The target is a GIY-YIG nuclease family protein from Flavobacteriaceae, or possibly one domain of it: EHLTVNQRVLGSSPRGGAKSHTSFSVAFLLSSMMHFVYIIYSQKVDQYYIGETEDIENRLLKHNTGFFKNSFTAKTNDWKLFFSISCYNRTQAQKIEKHIKKMKSRKYIQNLKKHPNISKKLLLKY

The starting binder is a nanobody (VHH) of 113 residues: DVQLQASGGGSVQAGGSLRLSCVASQNISDFNMMGWYRQVPGSQRERVALIDRFIIRYAGSVEGRFTISRDNAKNSIYLQMNNLKPEDSAVYYCRAFKESMYWGQGTQVTVSS

Predicted complex (target, then binder):
């Protein structure tokens, strides 16, 4: 769930979509412009996990409470944010997420945090 | 734990300017992201501006009027608010993401007609 979004709104839509337009317009605009690739780390299992989301806080809570029961991350409850990349849209976030996963490299993940130019190049490429 | 201290709020007439400051208790160069949020009574907090190592993002309603910046030497971020409007009145909160999320205490901004 997105903390900054009260509900999806456009009052003229079918019943499932209508809400107040003015307050939701600001929240929806910011939320729709804010998409993230995130990398979390667990000391218990010494593993990284890469994902994308509109809401890192909500997603981290879900990982740590076992919400994703069939996920690798359900093995433990000590996930912490290691690194994140703010993306312009979901498509960019998905492409960068896929790239990072394809590298299959803990060193690459650590270098993302140490070297800002790596993420900057990814944002320019995708 | 990271502590965040927001300051710089106050009362100003429409069209005026204010600059908010947020000082962190730790070196902010290690932070994943920082930002400013605001809340009007009876509403949820909304994102106003975000800054990370690579990009800055603003809510559409403040773009062109507000500027977020970072000073790693002072462990601070700022929000320069120009051409303030009554609808900008709110409690403004600083937020930081390191390995967890941290909120600062709010600072009140009141813009009168």
């Amino acid at each position: 769930e997105h903390l900054t979004v009260n509900q999806r709104v456009l009052g003229s839509s079918p019943r499932g979509g209508a809400k107040s337009h003015t307050s939701f317009s600001v929240a929806f605009l910011l939320s729709s412009m804010m998409h993230f690739v995130y990398i979390i780390y667990s000391q218990k299992v010494d593993q990284y996990y890469i994902g994308e989301t509109e809401d890192i806080e909500n997603r981290l809570l879900k990982h740590n409470t076992g919400f994703f029961k069939n996920s690798f991350t359900a093995k433990t409850n000590d996930w912490k944010l290691f690194f994140s990349i703010s993306c312009y849209n979901r498509t960019q976030a998905q492409k960068i997420e896929k790239h990072i996963k394809k590298m299959k490299s803990r060193k690459y993940i650590q270098n993302l945090k140490k070297h800002p130019n790596i993420s900057k190049k990814l944002l320019l490429k995708y | 734990d990271v502590q965040l201290q927001a300051s710089g709020g106050g009362s100003v007439q429409a069209g005026g300017s204010l600059r908010l400051s947020c000082v962190a208790s730790q070196n902010i160069s290690d932070f994943n992201m920082m930002g400013w949020y605001r809340q009007v009574p009876g509403s949820q907090r909304e994102r106003v501006a975000l800054i990370d190592r690579f990009i800055i993002r603003y809510a559409g309603s403040v773009e062109g009027r507000f500027t977020i910046s970072r000073d790693n030497a002072k462990n601070s971020i700022y929000l320069q608010m120009n051409n303030l409007k009554p609808e900008d009145s709110a409690v403004y909160y600083c937020r930081a993401f390191k390995e967890s999320m941290y909120w600062g205490q709010g600072t009140q901004v009141t813009v009168s007609s």

The site centres on a target strand running from Lys80 to Ser86, with Met34 and Phe36 nearby and helices contributing Ile56, Glu57, Pro116 and Leu123. The nanobody meets it mainly through its loops CDR1, CDR2 and CDR3. Every replacement is in the binder, and numbering is sequential along each chain, with no antibody scheme applied. All structures and binding effects here are computed, not measured in a laboratory.

## Arginine at 52

Which should bind more strongly, the starting design or a variant with arginine in place of Asp52? The starting design, by prediction. Its CDR2 aspartate hydrogen-bonds to the side chain and backbone of target Ser86, whereas the variant finds no reliable pose. A long, positive side chain may fit poorly so close to the strand.

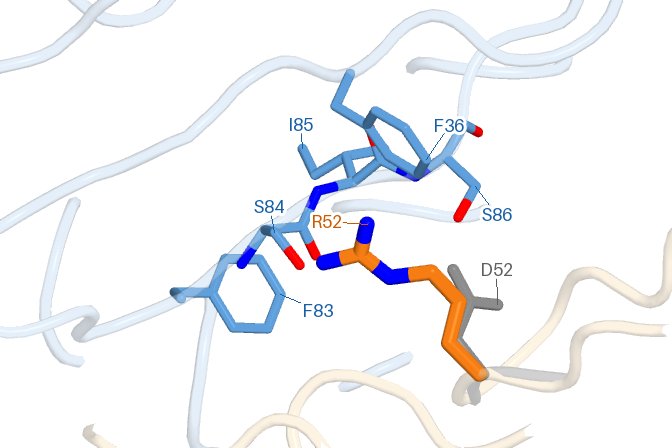
Arginine in place of Asp52, laid onto the earlier pose near target Phe36 and Phe83 to Ser86, with the old side chain gray, the new one orange and target residues blue. Dashes in these pictures mark polar contacts in a single prediction; the discussion ignores those that don't recur across predictions.

## Tyrosine at 100

Does tyrosine in place of Ser100 send binding up, down or nowhere? The prediction is flat. This CDR3 serine only grazes target Lys80, and the ring rests against it in a shifted pose. Contact with a flexible lysine may be worth little.

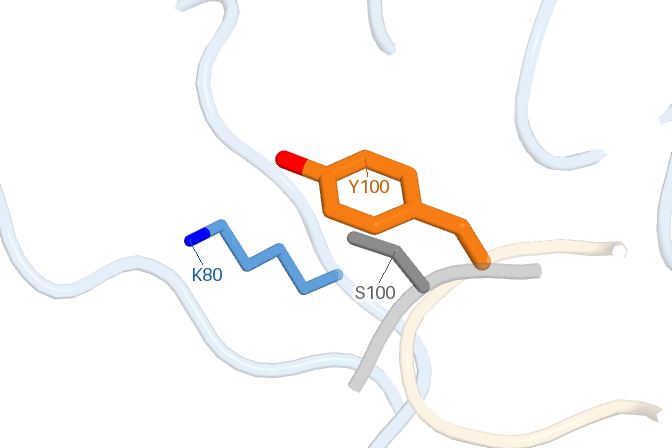
Tyrosine in place of Ser100, beside target Lys80.

## Glutamine at 33, alanine at 97

What do glutamine in place of Met33 and alanine in place of Phe97 do to complex formation? They are predicted to favour it greatly, and this variant becomes the current lead.

Both positions give up contact. In CDR1, Met33 lay against target Phe36, while glutamine just brushes Phe36 and Ser86. In CDR3, Phe97 pressed on target Ile56 and Leu81, while alanine scarcely reaches Leu81. As the pose shifts, however, binder Met101 gains target Ile56, and binder Trp103 both leans on and hydrogen-bonds to target Glu57. Removing bulk may let these neighbours settle in, though neither replacement can be credited alone.

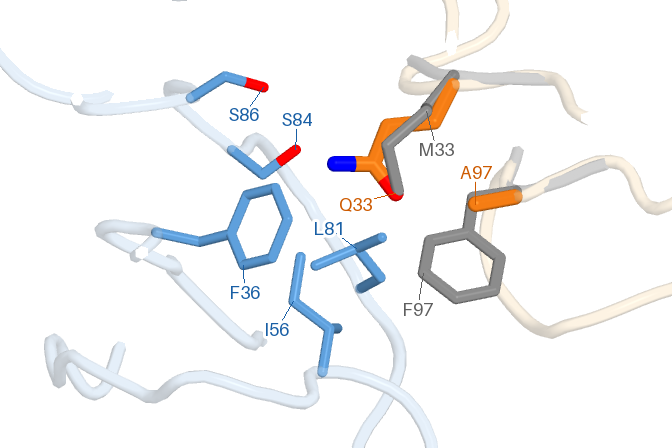
Glutamine in place of Met33 and alanine in place of Phe97, with the old binder laid onto the new pose near target Phe36, Ile56, Leu81, Ser84 and Ser86.

## Glycine at 32

What is the verdict on glycine in place of Asn32? Strongly detrimental, in the model. The CDR1 asparagine sits against target Leu81 and Phe83 and hydrogen-bonds to the backbone of Ser84. Glycine keeps no lasting contact and the pose moves, suggesting that this side chain helps seat the loop.

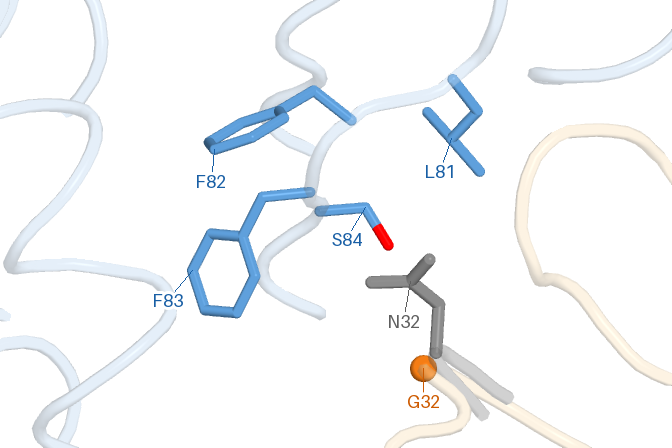
Glycine in place of Asn32, beside target Leu81 to Ser84.

## Tyrosine at 55, glycine at 58

What should we expect from tyrosine in place of Ile55 and glycine in place of Tyr58? Binding is likely comparable to the current lead's. Ile55 lay on target Ser86 and Tyr88, and Tyr58 skimmed target Ser31; neither new CDR2 residue holds a contact. In the shifted pose, binder Phe54 gains target Phe83 while contacts with target Met34 and Pro116 are lost, so the changes may cancel.

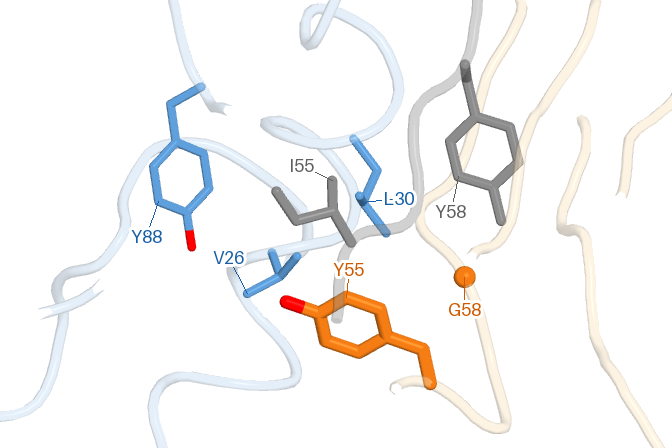
Tyrosine in place of Ile55 and glycine in place of Tyr58, with the old binder laid onto the new pose near target Val26, Leu30 and Tyr88.

## Alanine at 32

How does alanine in place of Asn32 rank against the current lead? The lead is predicted to bind far more strongly. The pose shifts, the hydrogen bond disappears, and the methyl group hardly reaches target Leu81 and Ser84. Like glycine, alanine seems too small to cover this part of the strand.

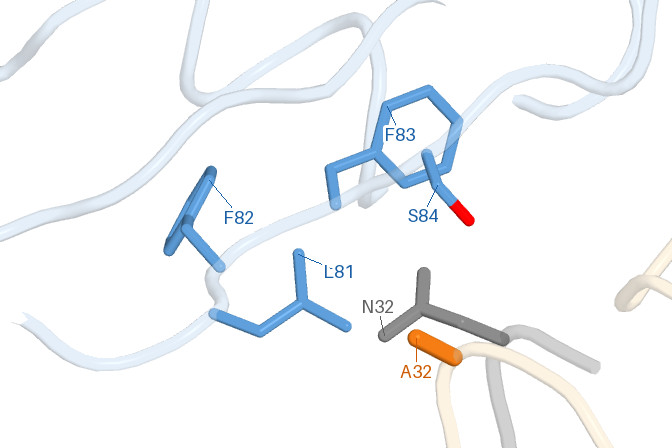
Alanine in place of Asn32, beside target Leu81 to Ser84.

## Glycine at 52

Is binding up, down or flat with glycine in place of Asp52? Flat, as computed. The hydrogen bond to target Ser86 goes, as do binder contacts with target Phe36 and Pro116. In exchange, the shifted pose brings binder Asn32 and Arg53 to target Ser84, and binder Ile55 to target Cys87. The aspartate looks dispensable, so arginine's trouble probably came from its own size or charge.

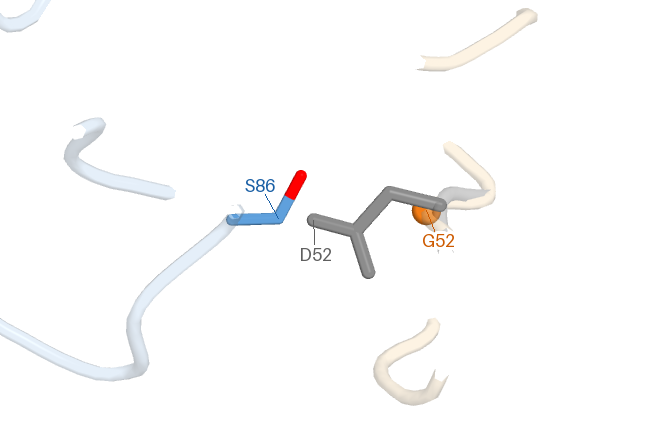
Glycine in place of Asp52, with the old binder laid onto the new pose near target Ser86.

## Glutamine at 101

How does glutamine in place of Met101 affect complex formation? It is predicted to disfavour it heavily. The CDR3 methionine nestles against target Ile56 and Glu57, but with glutamine no dependable pose emerges. The two side chains are similar in length, which points to the polar amide as a poor match here.

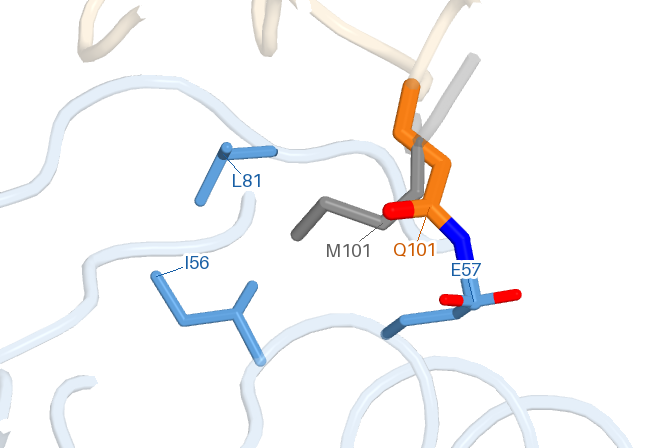
Glutamine in place of Met101, near target Ile56, Glu57 and Leu81.

## Tyrosines at 33 and 53

Do tyrosine in place of Gln33 and tyrosine in place of Arg53 help or harm? The pair is predicted to be detrimental. Tyr33 meets target Phe36 more fully than glutamine did, but Tyr53, in CDR2, loses the arginine's hold on target Phe83 and Pro116. As the pose moves, binder Arg57 gains a hydrogen bond to the backbone of target Tyr88, and binder Trp103 stops leaning on target Glu57. Either replacement could be responsible.

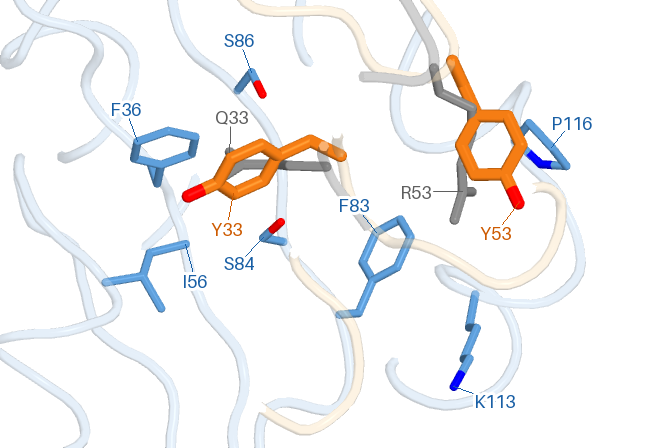
Tyrosines in place of Gln33 and Arg53, near target Phe36, Ile56, Phe83, Ser84, Ser86, Lys113 and Pro116.

## Isoleucine at 31

What is the outlook for isoleucine in place of Phe31? Binding is likely impaired. Neither side chain at this CDR1 position stays in touch with the target, and the shifted pose even adds a hydrogen bond from binder Arg57 to the backbone of target Tyr88. The contacts do not explain the loss; phenylalanine may support the loop's shape.

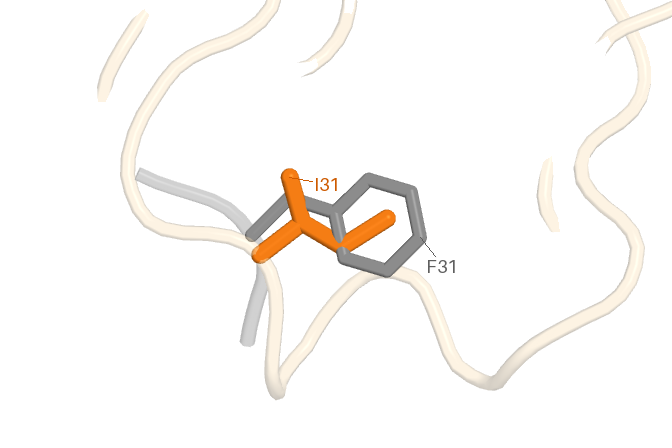
Isoleucine in place of Phe31, with no target residue close enough to be drawn.

## Phenylalanine at 58, leucine at 101

Which binds more strongly, the current lead or a variant with phenylalanine in place of Tyr58 and leucine in place of Met101? The prediction favours the lead. With the pose altered, position 58 swaps a faint touch on target Ser31 for one on Met34. Leucine keeps target Glu57 but loses Ile56. Its shorter reach is a plausible cause, though the two replacements are not separated here.

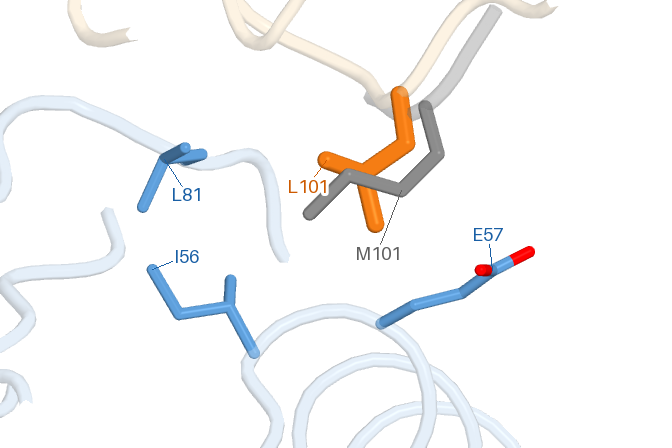
Leucine in place of Met101, near target Ile56, Glu57 and Leu81.

## Threonine at 56

Which way does binding move with threonine in place of the binder's Ile56? It is predicted to stay flat. This CDR2 isoleucine only brushes target Gly11, and threonine makes no persistent contact in the shifted pose. There seems little to lose here.

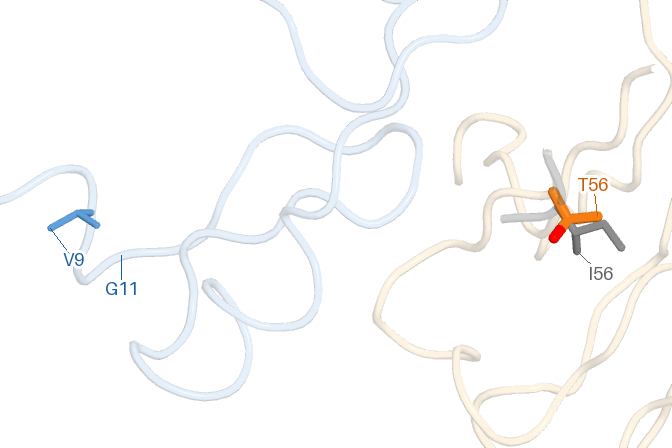
Threonine in place of binder Ile56, near target Val9 and Gly11.

## Phenylalanine at 101

What does phenylalanine in place of Met101 mean for complex formation? It is predicted to be strongly favoured, and the variant becomes the current lead. As the pose adjusts, the ring keeps methionine's contacts with target Ile56 and Glu57 and extends to Leu60 and Leu81. A broad, nonpolar ring appears to fill this largely hydrophobic patch better than a slender chain does.

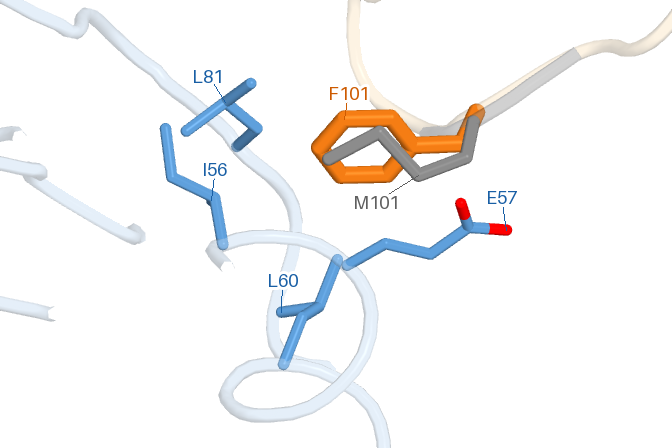
Phenylalanine in place of Met101, among target Ile56, Glu57, Leu60 and Leu81.

## Glycine at 55

What is the verdict on glycine in place of Ile55? Beneficial, by prediction, so this variant takes over as the current lead. Isoleucine lay against target Ser86, Tyr88 and Leu123, while glycine merely grazes Ser86. In the new pose, though, neighbouring binder Phe54 gains target Phe83 and Ile85. Extra room or backbone freedom may let that ring seat more deeply.

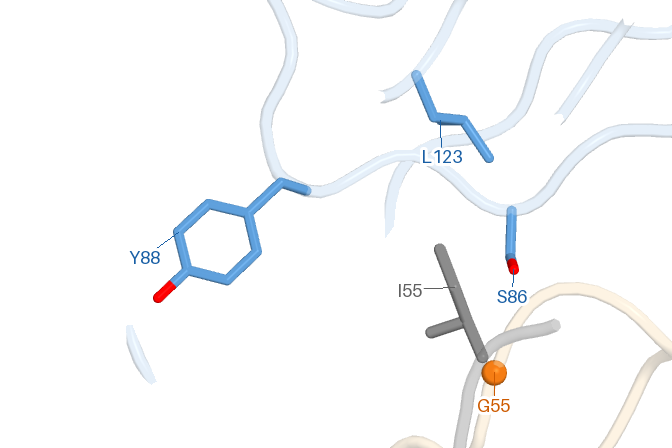
Glycine in place of Ile55, near target Ser86, Tyr88 and Leu123.

## Tyrosine at 57

How should tyrosine in place of Arg57 compare with the current lead? Binding is likely comparable. The CDR2 arginine rests on target Met34 and hydrogen-bonds to the backbone of Cys87. In a shifted pose, tyrosine keeps Met34 and trades the bond for contact with target Ser32, apparently an even exchange.

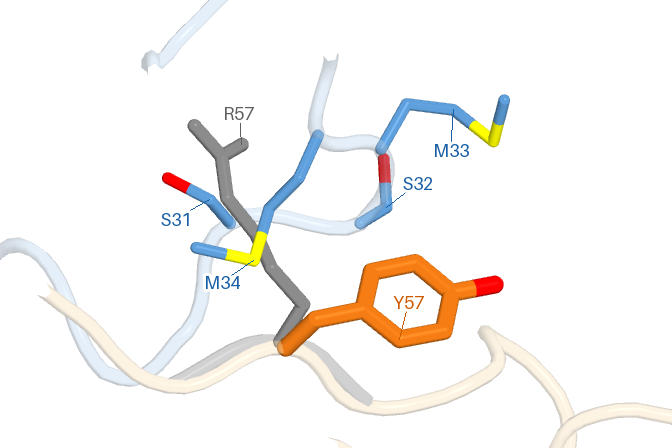
Tyrosine in place of Arg57, with the old binder laid onto the new pose near target Ser31 to Met34.

## Leucine at 32

Does the current lead or a variant with leucine in place of Asn32 bind more strongly? Neither; the predictions look equivalent. The pose shifts and the hydrogen bond to target Ser84 is lost, but leucine still covers target Leu81 and Phe83. Set beside glycine and alanine, this suggests that filling the space matters more than that particular bond.

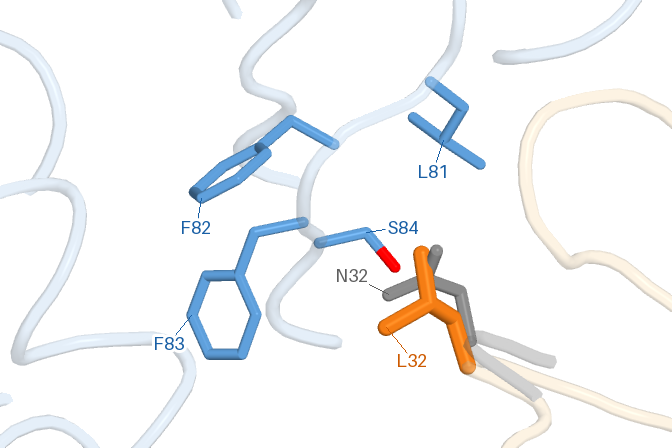
Leucine in place of Asn32, beside target Leu81 to Ser84.

## Tyrosine at 101

Is binding up, down or flat with tyrosine in place of Phe101? Down, in the model. The ring retains target Ile56, Glu57 and Leu81 but loses Leu60 as the pose moves. The added hydroxyl may be too bulky or polar for that end of the patch.

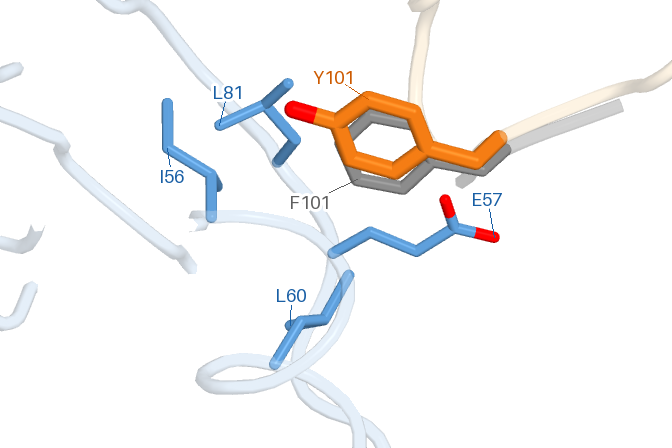
Tyrosine in place of Phe101, among target Ile56, Glu57, Leu60 and Leu81.

## Leucine at 101

How does complex formation fare with leucine in place of Phe101? It is predicted to be strongly disfavoured. Leucine keeps target Glu57 but misses Ile56, Leu60 and Leu81, and the shifted pose costs binder Trp103 its hydrogen bond to Glu57. Being hydrophobic seems insufficient without the ring's reach.

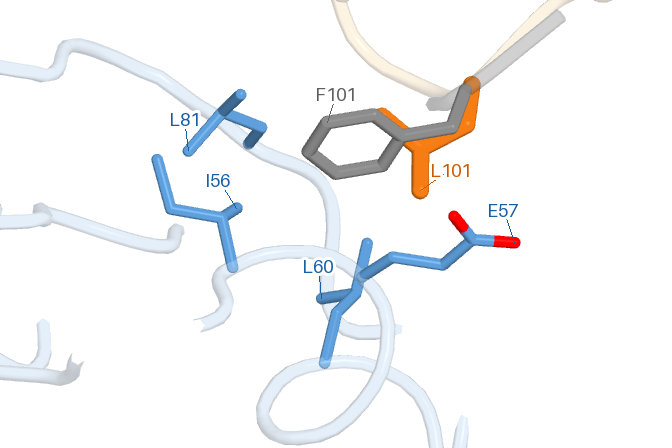
Leucine in place of Phe101, near target Ile56, Glu57, Leu60 and Leu81.

## Histidine at 101

What is the verdict on histidine in place of Phe101? The prediction is severely detrimental. Where phenylalanine spans target Ile56, Glu57, Leu60 and Leu81, histidine yields no trustworthy pose. Its ring is smaller and more polar, and as with glutamine, polarity probably suits this patch poorly.

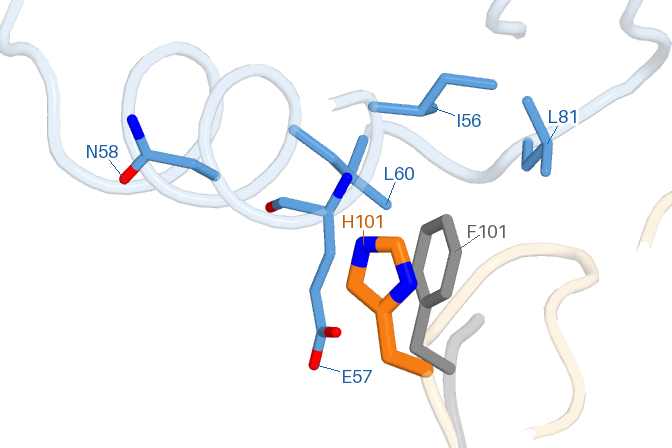
Histidine in place of Phe101, laid onto the earlier pose near target Ile56, Glu57, Asn58, Leu60 and Leu81.

## What this target wants

The best design carries glutamine in place of Met33, glycine in place of Ile55, alanine in place of Phe97 and phenylalanine in place of Met101. It is predicted to bind far better than the starting design, with a confidently modelled interface.

Its sequence is: DVQLQASGGGSVQAGGSLRLSCVASQNISDFNQMGWYRQVPGSQRERVALIDRFGIRYAGSVEGRFTISRDNAKNSIYLQMNNLKPEDSAVYYCRAAKESFYWGQGTQVTVSS

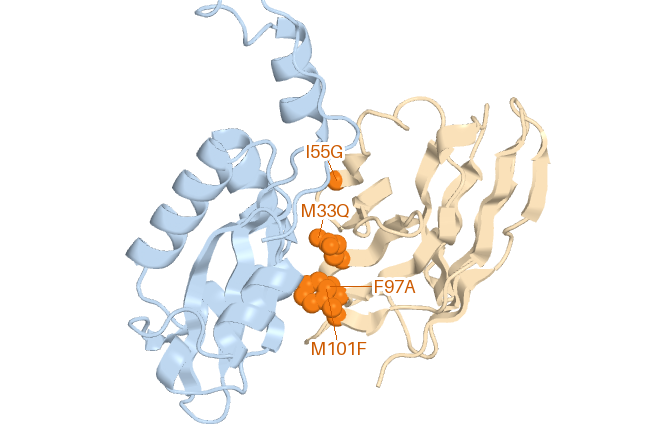
The whole final complex, with the target pale blue, the binder pale orange and side chains that differ from the start as orange spheres.

The predictions favour a phenylalanine anchor on each side of the target strand. Binder Phe101 covers target Ile56, Glu57, Leu60 and Leu81, while binder Phe54, never itself replaced, lies among target Phe83, Ile85, Pro116, Ser119, Lys120 and Leu123. Between them, binder position 32 needs enough side chain to cover target Leu81 and Phe83, and asparagine or leucine serves.

Polar contacts in the model surround this core. Binder Arg95 forms a salt bridge with target Glu57, binder Trp103 hydrogen-bonds to the same glutamate, and binder Glu99 pairs backbone to backbone with target Leu81. The hydrogen bonds of binder Asp52 and Arg57 appear exchangeable for other contacts.

The predictions also favour room around the anchors: glycine at binder position 55, and alanine at 97 together with glutamine at 33. They weigh against leucine or polar side chains at 101, glycine or alanine at 32, arginine at 52, isoleucine at 31, and paired tyrosines at 33 and 53.